Q: What surface does this nanobody cover on its target, an N-acetyltransferase from Asticcacaulis?

Target sequence: MATAVIDNTAESRFELSVEGETAYADYHVIGDTLYIDYVYAPDALRGTGAAGKLMQGLVDTVSDRPQKIVPICGYAAAWLKRHRL

Starting nanobody: QVQLQESGGGLVQPGGSLRLSCAASGSTSSIRNIGWYRQVPGKERELVATIMKDGDTFFADSARGRFTISRGNAKNTVYLQMNNLKPEDTAVYYCWSLSRTSGSTQTWGQGTQVTVSS

This is the structural model for those sequences.
Amino acid sequence: MATAVIDNTAESRFELSVEGETAYADYHVIGDTLYIDYVYAPDALRGTGAAGKLMQGLVDTVSDRPQKIVPICGYAAAWLKRHRL
Amino acid sequence: QVQLQESGGGLVQPGGSLRLSCAASGSTSSIRNIGWYRQVPGKERELVATIMKDGDTFFADSARGRFTISRGNAKNTVYLQMNNLKPEDTAVYYCWSLSRTSGSTQTWGQGTQVTVSS
Repeated sequence: MATAVIDNTAESRFELSVEGETAYADYHVIGDTLYIDYVYAPDALRGTGAAGKLMQGLVDTVSDRPQKIVPICGYAAAWLKRHRL
Repeated sequence: QVQLQESGGGLVQPGGSLRLSCAASGSTSSIRNIGWYRQVPGKERELVATIMKDGDTFFADSARGRFTISRGNAKNTVYLQMNNLKPEDTAVYYCWSLSRTSGSTQTWGQGTQVTVSS
């Protein structure tokens, strides 16, 4: 069972856990801008689409806020571009 | 603890160039990202460019194609080469770093003024 993407503000990262494995999107915030610094998925989640689910959950969560997303991380930038976000 | 010291700001004519330097000291091994933000009075700081630990770079749209970012040989100094400067580039430029241990820690330099004026 995959859990929902959560915003772990204490660690400044979005998280997605799948069967004991956790993918992360590290961020930092300046003003109204959320900068995506790094996206990580453990090898056990490779090929499962976990990083993409994480990015979608992040975008969904931030879309409810008056925040802009800036993808510093190359994976995040490519993902957002492919999804016309 | 990371400390950042900027240098290289100044007055330049439109179309000119400046090279900003940022020297990092302290717990520099924990730095994941280092780069530059700028601020015009009354506005929030905005990203200009960053360079990651692995060497990947990122540029804001306003900087892309005109600015480059690089590390010095010792890897504790980061340079921003700014070419074809415009009056709209006038701002205080801050070196910034992001360290990641347990959560994210941001560090800011004191700022260096860049003024582009005829």

A: It covers several strands and nearby loops, including the target's acidic Asp26 and Asp37, aromatic His28 and Tyr35, and hydrophobic Ile30, Val70 and Ile72. Numbering is sequential along each chain, not an antibody scheme. However plausible, the structures and binding effects here are computed, not measured.

Q: The binder's Ser104, in CDR3, hydrogen-bonds to the backbone of target Tyr27. What does Ser104Arg do?

A: It is predicted to weaken binding. Arginine keeps that bond and reaches target Ser12 and Asp26, but binder Arg32 loses its salt bridge to Asp26. The longer side chain may disturb its neighbours.

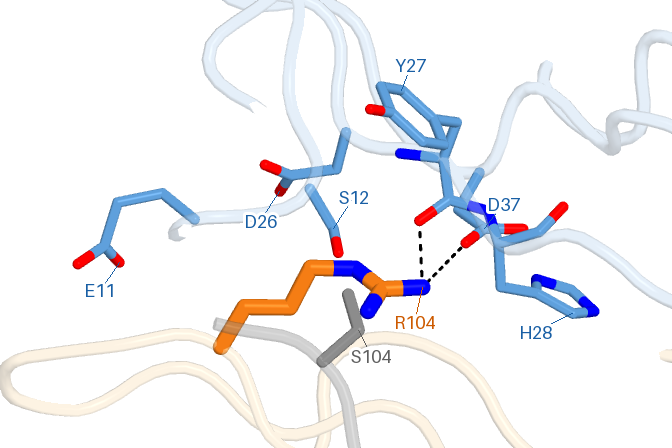
Ser104Arg near target Ser12, Asp26 and Tyr27, with the old side chain gray, the new one orange and target residues blue. Each close-up shows one of several predicted models, with close polar atoms joined by dashes; a bond that most other predictions lack is treated as absent in the text.

Q: In CDR3, Arg100 forms a salt bridge with target Asp26 and hydrogen-bonds to the Glu11 and Ser12 backbone, though close to positive Arg13. And Arg100Phe?

A: This variant underperforms in silico. Phenylalanine finds no lasting contact, and its ring cannot replace the polar interactions, which probably outweigh any repulsion from Arg13.

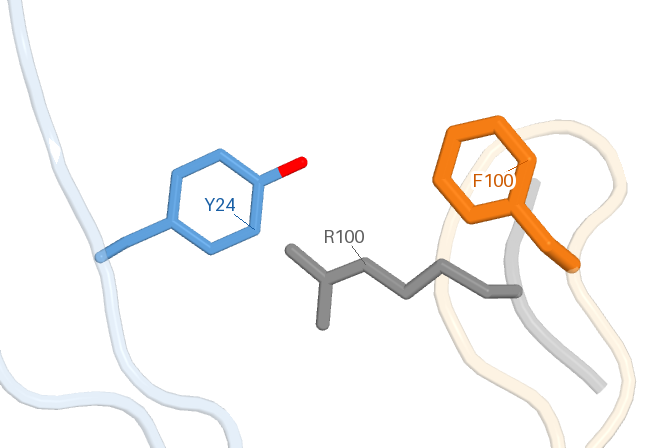
Arg100Phe with target Tyr24, the old binder superimposed on the new pose.

Q: What about Gln106Arg in CDR3, where glutamine rests against target His28 and hydrogen-bonds to the Val29 backbone?

A: It is expected to enhance affinity and becomes the working design. Arginine forms salt bridges with target Asp26 and Asp37 and bonds to the Ser12 and Tyr27 backbone. The pose also shifts, letting binder Asn33 bond to the backbone of target Asp37 and Ile72, so the gain need not come from charge.

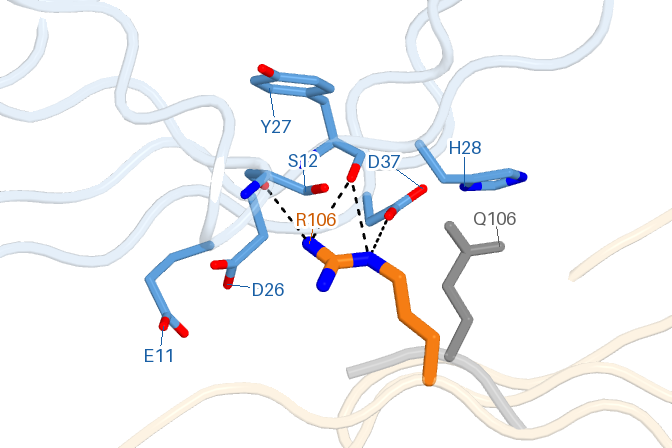
Gln106Arg near target Asp26, His28 and Asp37, the old binder superimposed on the new pose.

Q: Asp56, in CDR2, only grazes target Gly74. How does Asp56Tyr fare?

A: It is a better predicted binder, and the substitution is carried forward. Tyrosine lies against target Cys73 and Gly74. Glycine has no side chain, so it probably leaves a flat surface that a broad ring can cover.

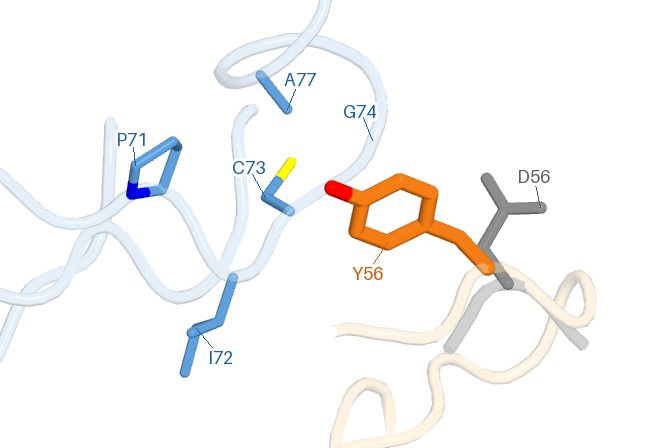
Asp56Tyr beside target Ile72, Cys73 and Gly74.

Q: With that tyrosine against target Cys73 and Gly74, what follows from Tyr56His?

A: The substitution is predicted to be deleterious. Histidine touches only Gly74, and binder Arg100 loses its salt bridge to target Asp26. The smaller, more polar ring seems to cover this patch less well.

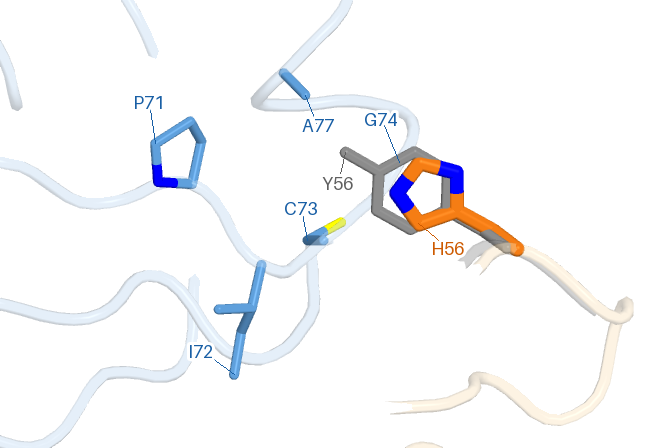
Tyr56His beside target Cys73 and Gly74.

Q: Met52, also in CDR2, now contacts target Tyr38 and Cys73. What happens with Met52Tyr?

A: Affinity is expected to fall sharply. Tyrosine hydrogen-bonds to the backbone of target Asp37 and Cys73, but binder Asn33 and Trp96 lose their contacts with target Ile72. A rigid ring may fit poorly where flexible methionine adapts.

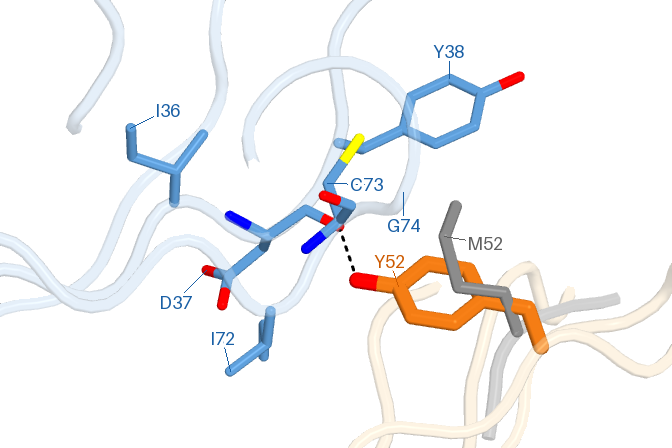
Met52Tyr among target Asp37, Tyr38, Ile72 and Cys73.

Q: In the working design, Ser104 hydrogen-bonds to target Asp26. What is the effect of Ser104Lys?

A: The result is a poorer predicted binder. Lysine bonds to the backbone of target Glu11 and Ser12 instead of pairing with Asp26. Like arginine, it may be too long for this spot.

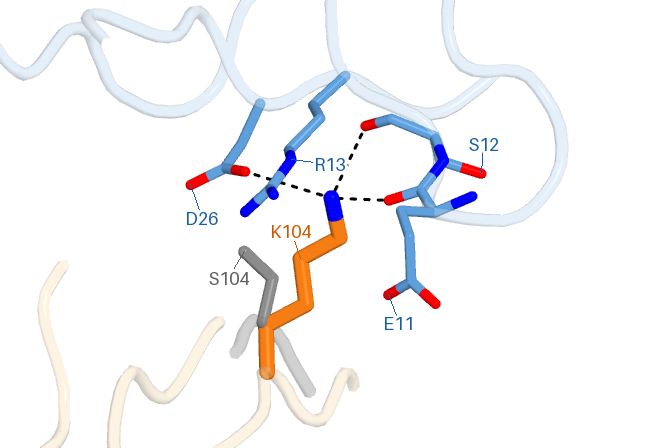
Ser104Lys near target Glu11, Ser12 and Asp26.

Q: Arg106 currently touches target His28, bonds to the Ser12 and Tyr27 backbone and pairs with Asp37. What does reversing the charge with Arg106Glu do?

A: It is predicted to be neutral, and arginine stays. Glutamate keeps only the His28 contact, which suggests that arginine's salt bridge and hydrogen bonds bring little net benefit.

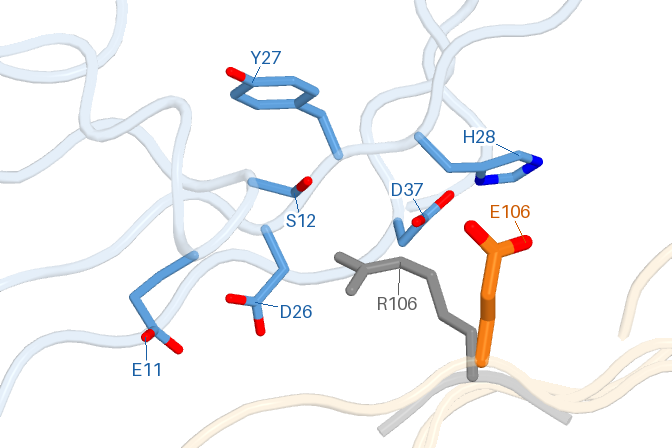
Arg106Glu near target His28 and Asp37.

Q: CDR2's Phe58 lies over target Val70, Pro71 and Ile72. How does Phe58Tyr compare?

A: Predicted binding is essentially unchanged, so phenylalanine remains. Tyrosine covers the same residues, and its hydroxyl appears to add nothing on this hydrophobic stretch.

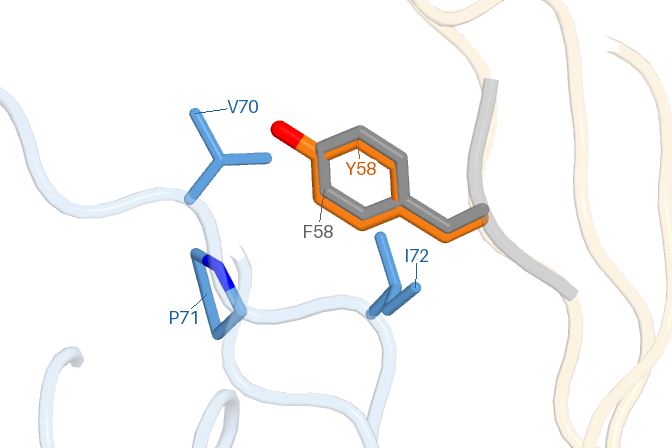
Phe58Tyr over target Val70, Pro71 and Ile72.

Q: Asn33, in CDR1, hydrogen-bonds to the backbone of target Asp37 and Ile72. And Asn33Trp?

A: It is predicted to weaken binding greatly. Tryptophan touches both residues but bonds only to Asp37, while binder Tyr37, Phe58 and Trp96 lose contacts. Its bulk probably unsettles a close fit that suits a small amide.

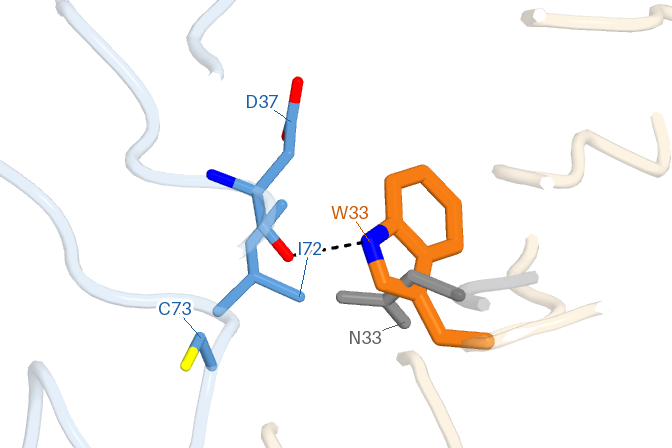
Asn33Trp near target Asp37 and Ile72.

Q: Returning to Ser104 and its hydrogen bond with target Asp26, what about Ser104Asp?

A: This variant is expected to reduce affinity. Aspartate makes no stable contact and may be repelled by Asp26. Alongside the arginine and lysine results, this suggests a preference for a small, uncharged hydrogen-bond donor.

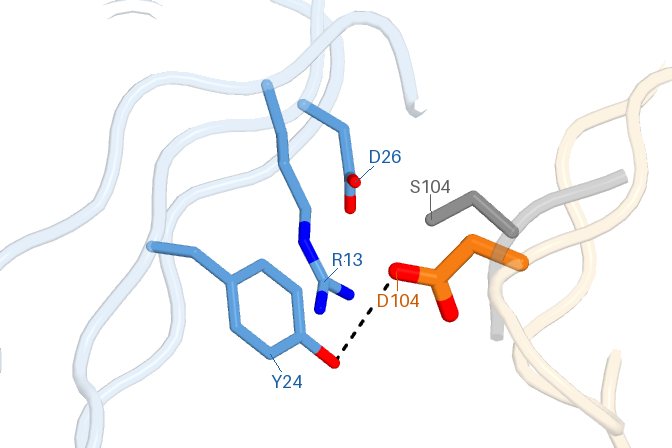
Ser104Asp near target Arg13, Tyr24 and Asp26.

Q: Arg106Asn replaces the arginine that contacts target Ser12, Tyr27, His28 and Asp37. How does it do?

A: It outperforms in silico and becomes the working design. Asparagine touches only His28, so the contacts do not explain the gain. Perhaps a short, neutral side chain costs less to immobilize and strip of water.

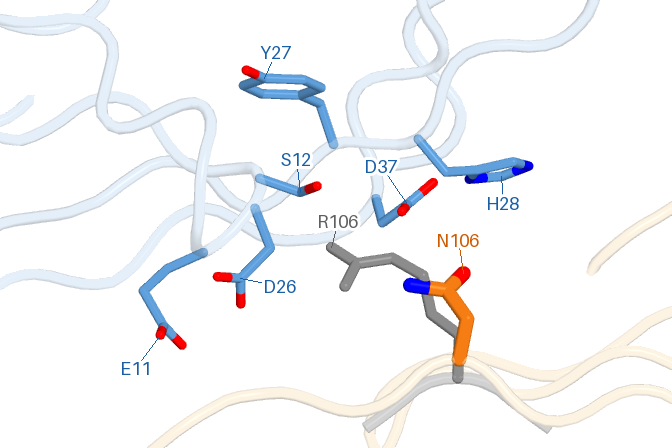
Arg106Asn near target His28 and Asp37.

Q: Tyr56 now spans target Ile72, Cys73 and Gly74. What does the reversion Tyr56Asp show?

A: Binding is predicted to weaken. Aspartate again just brushes Gly74, and binder Phe58 trades target Val70 and Pro71 for Cys73 and Gly74. Tyrosine may both cover its patch and hold the neighbouring ring in place.

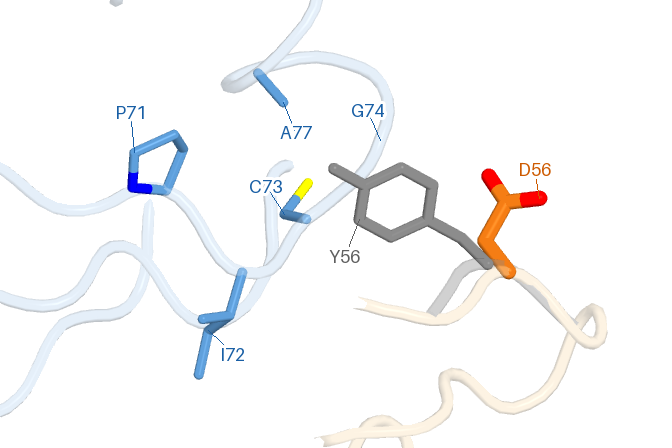
Tyr56Asp beside target Ile72, Cys73 and Gly74.

Q: Asn106 sits against target His28. What comes of Asn106Tyr?

A: It underperforms in silico. Tyrosine keeps the His28 contact and adds hydrogen bonds to target Asp37 and the Tyr27 backbone, but binder Arg100 loses its bond to target Tyr24. Extra reach here may come at the expense of the fit elsewhere.

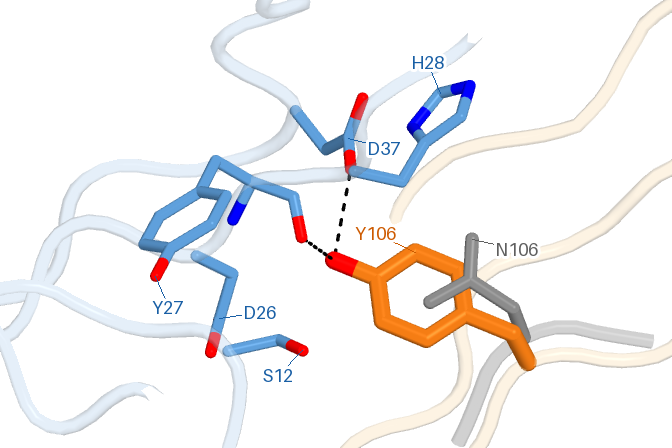
Asn106Tyr near target Tyr27, His28 and Asp37.

Q: Phe58 still covers target Val70, Pro71 and Ile72. What about Phe58Leu?

A: Leucine gives a poorer predicted binder, making only faint contact with Pro71 and Ile72. Since tyrosine is tolerated, the position seems to need an aromatic ring's breadth as well as hydrophobicity.

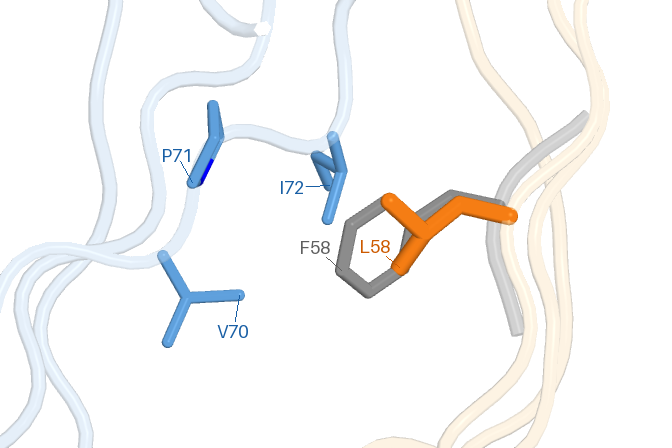
Phe58Leu over target Val70, Pro71 and Ile72.

Q: CDR1's Arg32 now leans on target Tyr38. What does Arg32Lys change?

A: It is predicted to be neutral and is not adopted. Lysine keeps the Tyr38 contact, although binder Ser104 loses its bond to target Asp26. Either long, basic side chain appears to serve.

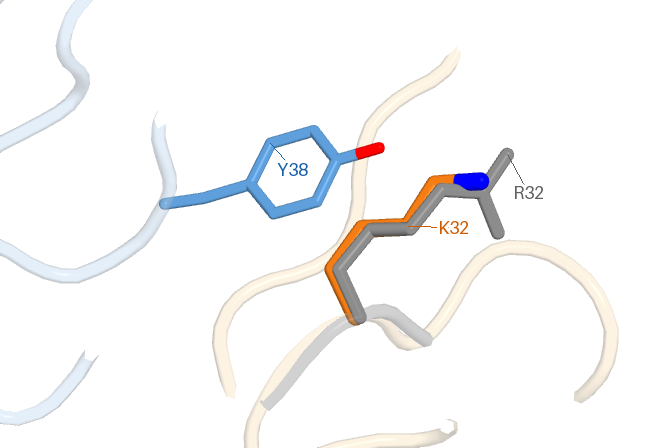
Arg32Lys beside target Tyr38.

Q: Which design is best overall?

A: The one carrying Asp56Tyr and Gln106Asn, the latter reached by way of arginine. It is a far better predicted binder than the start, and its interface is modelled with confidence.

Final sequence: QVQLQESGGGLVQPGGSLRLSCAASGSTSSIRNIGWYRQVPGKERELVATIMKDGYTFFADSARGRFTISRGNAKNTVYLQMNNLKPEDTAVYYCWSLSRTSGSTNTWGQGTQVTVSS

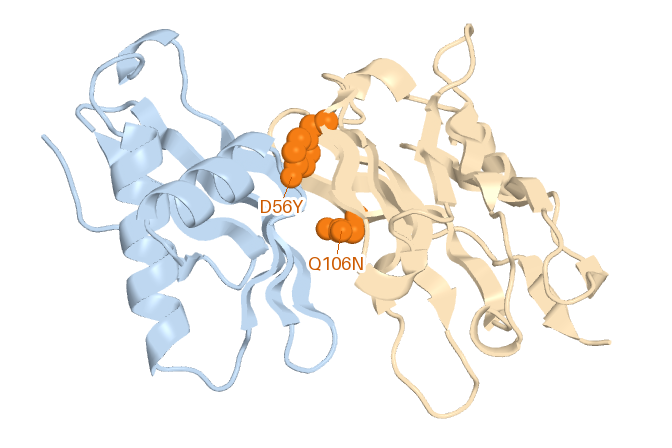
The final complex, with the target pale blue, the binder pale orange and the substituted side chains as orange spheres.

Q: What does this target want from a binder?

A: The predictions favor broad aromatic rings over the target's stretch from Val70 to Gly74: tyrosine at binder position 56, and phenylalanine or tyrosine at 58. Nearby, they favor flexible Met52 and compact Asn33, whose amide bonds to the target backbone.

Around target Asp26, they favor binder Arg100 for its salt bridge and Ser104 as a small, uncharged partner. Asparagine does best among the residues tried at binder position 106, against target His28, and either arginine or lysine suits 32. The binder's Tyr37, Leu47, Trp96, Leu98 and Trp108 also line the interface, though no variant tests them.

The predictions disfavor large rings at binder positions 33 and 52 most strongly. They also argue against charge at 104, phenylalanine at 100, tyrosine at 106 and smaller side chains at 56 or 58. Added hydrogen bonds or salt bridges are no guarantee of better predicted binding, especially when neighbouring contacts are lost.